# Mutating a nanobody against an ACB domain-containing protein

The target was an ACB domain-containing protein from Protostomia.

Target sequence: MSTLDEQFLEYSEKVKHLKCRPGDDDLLELYGLFKQANEGDISEPAPFFIEFKAKAKWNAWNGRKGMSKEDAKKQYIEAATKCIEKYGMA

Starting nanobody: ELQLVESGGGLVQAGGSLTVSCAASGFSIILMDLHWSRQAPGKERELVATIPYNDGIYYADTVKGRFTISRDNAKNTLYLQMNSLKPEDTAMYYCARRDFFEDSKLYWGQGTQVTVSG

The predicted pose of the binder on its target:
Amino acid sequence: MSTLDEQFLEYSEKVKHLKCRPGDDDLLELYGLFKQANEGDISEPAPFFIEFKAKAKWNAWNGRKGMSKEDAKKQYIEAATKCIEKYGMA
Amino acid sequence: ELQLVESGGGLVQAGGSLTVSCAASGFSIILMDLHWSRQAPGKERELVATIPYNDGIYYADTVKGRFTISRDNAKNTLYLQMNSLKPEDTAMYYCARRDFFEDSKLYWGQGTQVTVSG
Repeated sequence: MSTLDEQFLEYSEKVKHLKCRPGDDDLLELYGLFKQANEGDISEPAPFFIEFKAKAKWNAWNGRKGMSKEDAKKQYIEAATKCIEKYGMA
Repeated sequence: ELQLVESGGGLVQAGGSLTVSCAASGFSIILMDLHWSRQAPGKERELVATIPYNDGIYYADTVKGRFTISRDNAKNTLYLQMNSLKPEDTAMYYCARRDFFEDSKLYWGQGTQVTVSG
């Protein structure tokens, strides 16, 4: 397991222990990067309009299409670092 | 290990009240959608209530107005307040969680028995 992989796992765990709930934009940024880092490009079709949260999640992941897993991990760690600074650890 | 542990079940008379709790350990519930479901003997498990990480609390029609779902993120605990209980509410009550990030699976507790007599 690489140093980048270890950092990605570390920050993925830290995000679960923030002192308070992050705002929706911060959560969706982390979500899209998380899914791209672990699963690569989205292959699921866009959900129907009746699920705002499902559509927002789909958009956040689909917006990262073409990003390598390595780059997604790096950007996830950067975004998670900002969230930890902004919200604090519990 | 990651655990959801229900408690507070028991025997109660029809018309009575009972609160069941679900304590999470090994993870924080702050980013999770949390659910109560129930399963009566010989029946399929049915959704009772959902409290998302953000908004949009849901109740099944059969419990609406009688049951209240709530969460205490600081205590890492989910609650179900059950009022005006009926014999048909008799079931094993399970809590469940869905992670914000790993959102394709539900994870369940072991359940707590609620028995309504009368």

All structures and binding outcomes here were predicted by computation, and none came from an assay.

## Trial 1

Isoleucine in place of Glu102 and tryptophan in place of Asp103, both in the binder's CDR3, were predicted to weaken binding severely. Glu102 had only grazed target Phe34, but Asp103 had packed against and hydrogen-bonded to target Tyr31 while forming a salt bridge with Lys57. No reliable pose emerged, plausibly because tryptophan could not replace that carboxylate.

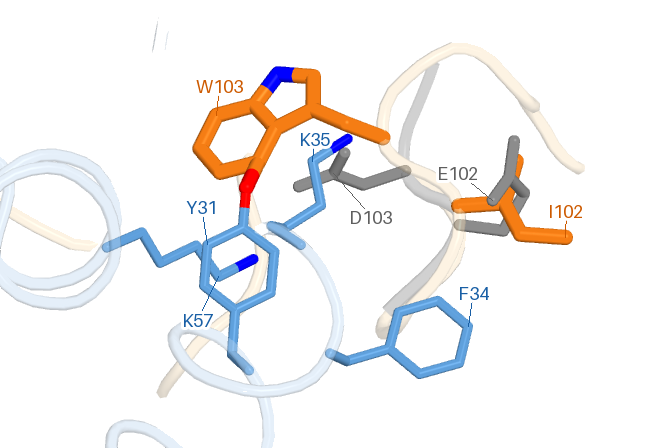
Tryptophan in place of Asp103 and isoleucine in place of Glu102, with old side chains gray, new ones orange, and target Tyr31, Phe34, Lys35 and Lys57 blue. Throughout, dashed lines are the polar contacts of just the one model drawn; some don't hold up in repeat predictions, and the text doesn't count them.

## Trial 2

With asparagine in place of Ser28 in CDR1 and phenylalanine in place of Asp103, computed binding went down sharply. Ser28 had merely brushed target Lys16 and His17, so losing Asp103's polar contacts seemed the likelier cause, though the complex was too uncertain to inspect.

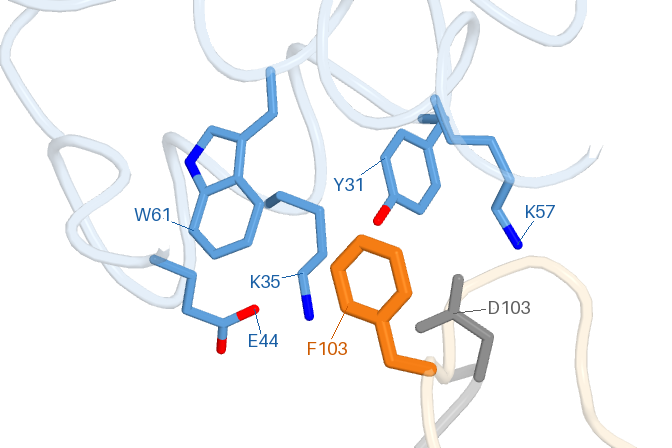
Phenylalanine in place of Asp103, with target Tyr31, Lys35 and Lys57.

## Trial 3

Proline in place of Ser28 and leucine in place of Ile30, both in CDR1, were predicted to strengthen binding, and this became the running best. Pro28 settled against target Lys16 and His17, and its rigid ring may have steadied the loop. Leu30 kept isoleucine's contact with target Arg21 but not Cys20. Binder Asn54 and the Asp55 backbone also gained hydrogen bonds to target Lys53. Neither mutation could be credited separately.

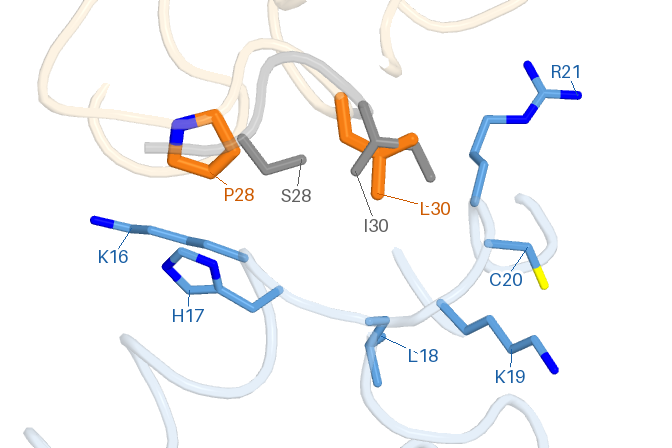
Leucine in place of Ile30 and proline in place of Ser28, with target Lys16, His17, Cys20 and Arg21.

## Trial 4

Methionine in place of both Phe100 and Phe101 in CDR3 was strongly disfavored by the calculation. Phe100 had rested on target Leu27, Tyr31 and Lys57, and Phe101 on Val15, Leu30, Tyr31 and Phe34. The variant had no dependable pose, suggesting that this largely hydrophobic helical surface preferred flat rings to flexible chains.

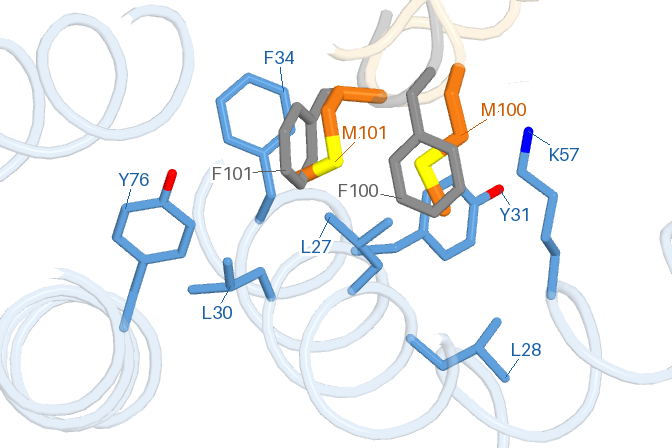
Methionine in place of Phe100 and Phe101, with target Leu27, Leu30, Tyr31 and Phe34.

## Trial 5

Tryptophan in place of both Asp99 and Asp103 in CDR3 was expected to reduce affinity greatly. Asp99 had made little contact, whereas Asp103 had engaged target Tyr31, Lys35 and Lys57. The new contacts were unresolved, but removing the acid between those lysines probably hurt.

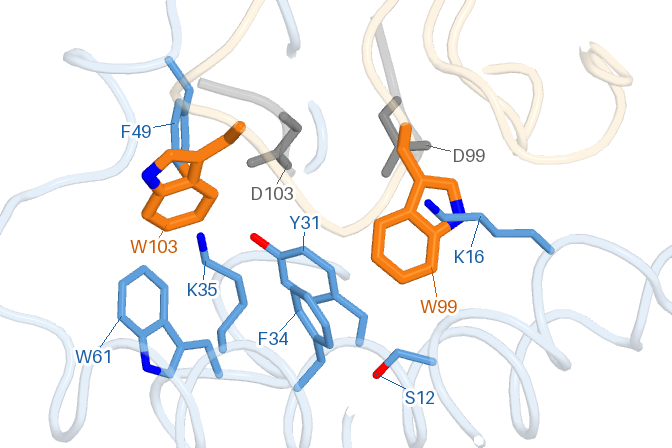
Tryptophan in place of Asp99 and Asp103, with target Lys16, Tyr31 and Lys35.

## Trial 6

A variant with glutamate in place of Tyr53 in CDR2 and tyrosine in place of Phe100 was predicted to bind better and became the running best. Tyr53 had lain against target Arg21 and Leu27, with a backbone hydrogen bond to Arg21. Glu53 instead formed salt bridges with Arg21 and Lys53, an apparent match for this basic patch. Tyr100 kept phenylalanine's contacts and added target Lys53.

Elsewhere, binder Leu31 reached target Arg21, and binder Asp33 paired with target Lys53, which lost its hydrogen bonds to Asn54 and Asp55. Either mutation could have driven the gain.

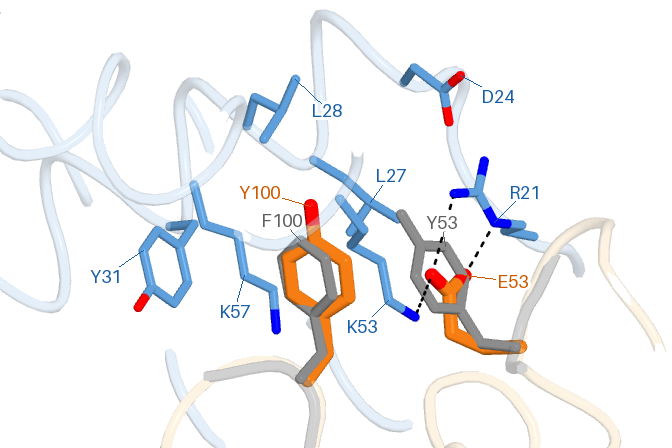
Tyrosine in place of Phe100 and glutamate in place of Tyr53, with target Arg21, Leu27, Tyr31 and Lys53.

## Trial 7

Aspartate in place of Glu53 and asparagine in place of Asp99 were predicted to weaken binding. Asp53 still bridged target Arg21 and Lys53, and position 99 still only skimmed target Lys16, so the contacts did not explain the decline.

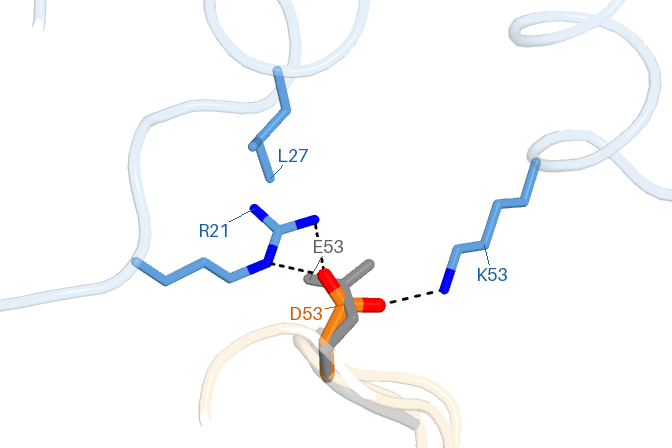
Aspartate in place of Glu53, with target Arg21, Leu27 and Lys53.

## Trial 8

With glutamine in place of both Pro28 and Glu53, computed binding went down. Gln28 kept target His17 but lost Lys16. Neutral Gln53 touched target Arg21 and made a backbone hydrogen bond to it, but the salt bridges vanished, as did binder Leu31's contact with Arg21. Lost charge pairing and looser packing may both have contributed.

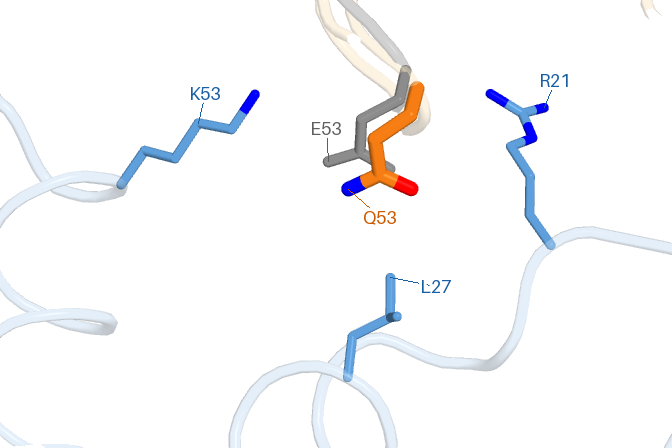
Glutamine in place of Glu53, with target Arg21, Leu27 and Lys53.

## Trial 9

Tryptophan in place of Tyr100 and tyrosine in place of Asp103 were heavily disfavored by the calculation, which found no convincing pose. Tyrosine could not reproduce Asp103's salt bridge to target Lys57, and tryptophan may have been too bulky for Tyr100's place against target Leu27 and Tyr31.

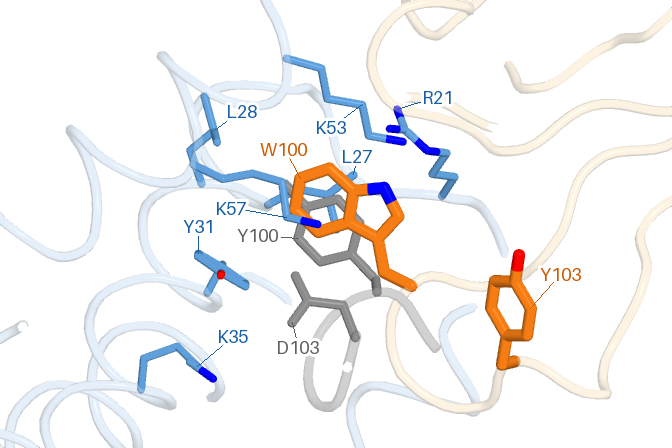
Tryptophan in place of Tyr100 and tyrosine in place of Asp103, with target Leu27, Tyr31 and Lys57.

## Trial 10

Glutamate in place of Asp33 in CDR1 and isoleucine in place of Asp103 were expected to reduce affinity drastically. The aspartates had paired with target Lys53 and Lys57, respectively. Glutamate preserved the charge while isoleucine erased it, making position 103 the stronger suspect, although no trustworthy pose was available.

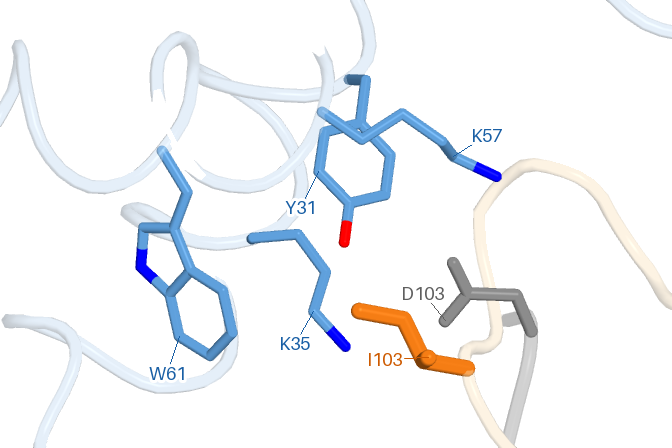
Isoleucine in place of Asp103, with target Tyr31, Lys35 and Lys57.

## Trial 11

With aspartate in place of Glu53 and leucine in place of Phe101, the nanobody was predicted to bind far worse and could not be placed reliably. Asp53 had retained its salt bridges in trial 7, which pointed toward the loss of Phe101's ring from the target's hydrophobic patch.

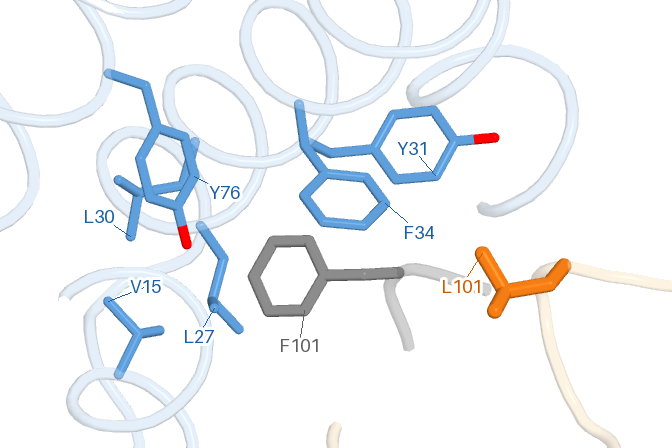
Leucine in place of Phe101, overlaid on the earlier design's pose, with target Val15, Leu30, Tyr31 and Phe34.

## Trial 12

Glutamate in place of Pro52 and aspartate in place of Gly56, both in CDR2, were expected to enhance affinity and joined the running best. The contacts offered no explanation. Pro52 had scarcely met target Lys53, Glu52 sat near the similarly charged target Glu51, and position 56 had no consistent partner before or after. General attraction to the basic site was one possibility.

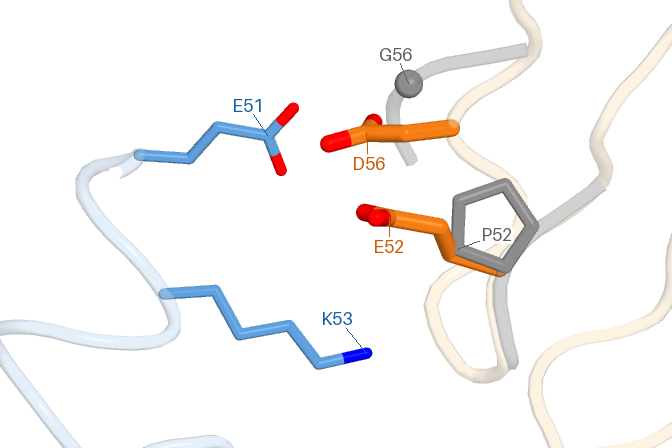
Glutamate in place of Pro52 and aspartate in place of Gly56, with target Glu51 and Lys53.

## Trial 13

Leucine in place of Asp99 and valine in place of Phe101 sent computed binding steeply down, leaving the pose uncertain. Asp99 had hardly touched target Lys16, so the likelier problem was valine being too small to cover Phe101's patch.

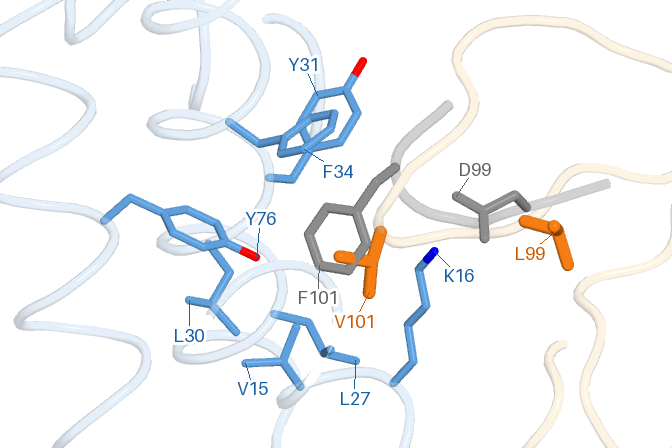
Valine in place of Phe101 and leucine in place of Asp99, with target Val15, Lys16, Tyr31 and Phe34.

## Trial 14

Tyrosine in place of Glu53 and phenylalanine in place of Tyr100, reversing trial 6, were predicted to weaken binding. Tyr53 packed against target Arg21 and Leu27 and hydrogen-bonded to Asp24, but gave up glutamate's salt bridges. Target Lys53 also lost binder positions 33 and 100, and its new contacts with Glu52 and Asp56 apparently did not compensate.

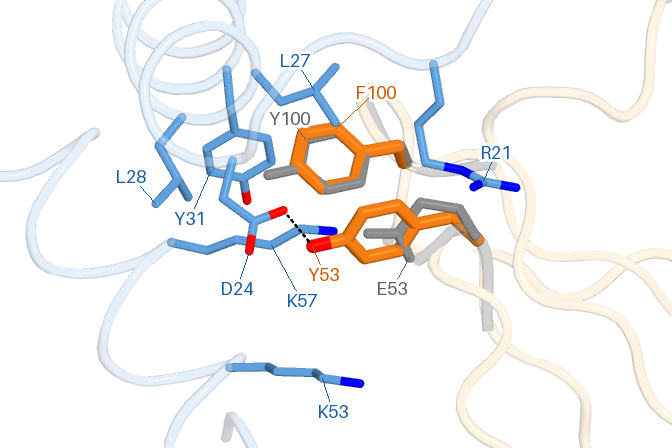
Phenylalanine in place of Tyr100 and tyrosine in place of Glu53, with target Arg21, Asp24, Leu27 and Lys53.

## Trial 15

A binder carrying tyrosine in place of Leu31 in CDR1 and aspartate in place of Glu53 was predicted to bind much worse, with no credible pose. Leu31 had nestled among target Val15, Arg21 and Leu27, where a larger, more polar ring may not have fitted. The shorter acid could also have contributed.

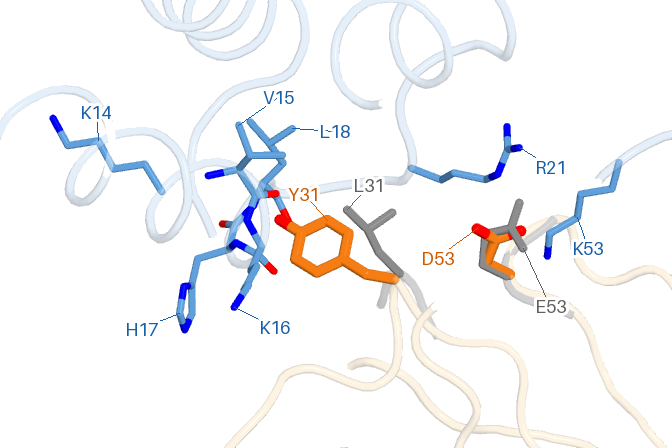
Tyrosine in place of Leu31 and aspartate in place of Glu53, overlaid on the earlier design's pose, with target Val15, Arg21 and Lys53.

## Trial 16

Phenylalanine in place of the binder's Leu30 and valine in place of Phe101 were strongly disfavored by the calculation. Position 30 shifted from target Leu18 and Cys20 to Lys19, Cys20 and Arg21. Val101 kept target Leu30, Tyr31 and Phe34 but missed Val15. Binder Leu31 also lost Val15, and Pro28 lost target His17. New polar contacts with target Lys16 and Lys35 seemingly could not offset the lost packing.

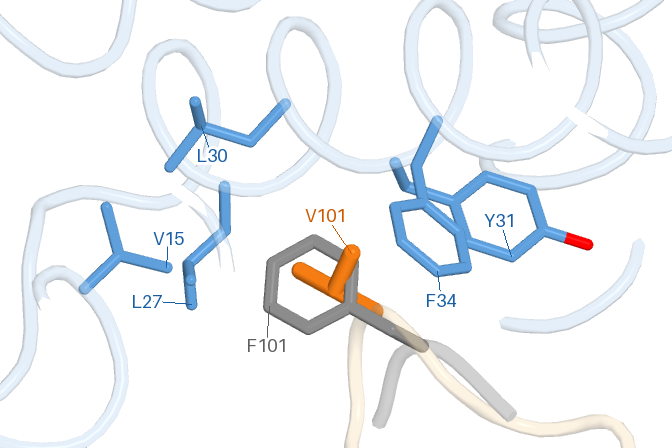
Valine in place of Phe101, with target Val15, Leu30, Tyr31 and Phe34.

## What the predictions favored

The overall best design came from trial 12 and was predicted to bind far better than the start. It carried Pro28, Leu30, Glu52, Glu53, Asp56 and Tyr100.

Final nanobody: ELQLVESGGGLVQAGGSLTVSCAASGFPILLMDLHWSRQAPGKERELVATIEENDDIYYADTVKGRFTISRDNAKNTLYLQMNSLKPEDTAMYYCARRDYFEDSKLYWGQGTQVTVSG

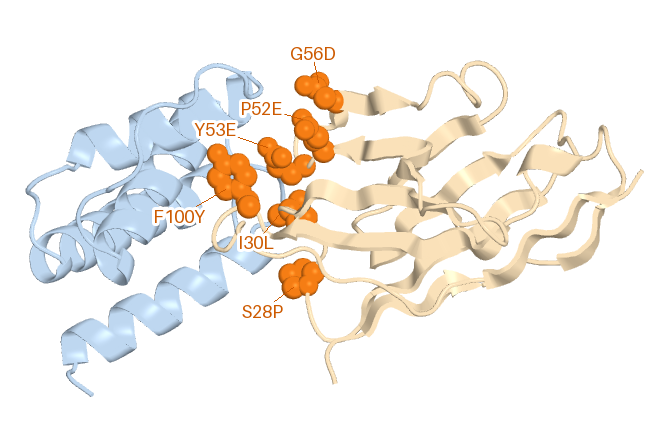
The final complex, with the target pale blue, the binder pale orange and side chains differing from the start as orange spheres.

The predictions favored a binder with aromatic rings flanked by acids. In CDR3, Tyr100 and Phe101 covered the helical surface around target Tyr31, while Asp103 hydrogen-bonded to that tyrosine and paired with target Lys35 and Lys57. Binder Glu53 bridged target Arg21 and Lys53, and Asp33 also paired with that lysine. In CDR1, nonpolar Pro28, Leu30 and Leu31 lined the target from Val15 to Arg21.

The calculation disfavored every variant with a hydrophobic or aromatic residue at binder position 103, a nonaromatic one at 101, a replacement for Glu53, or an aromatic ring at 30 or 31. Because the mutations came in pairs, each of these is an inferred guide to what to avoid.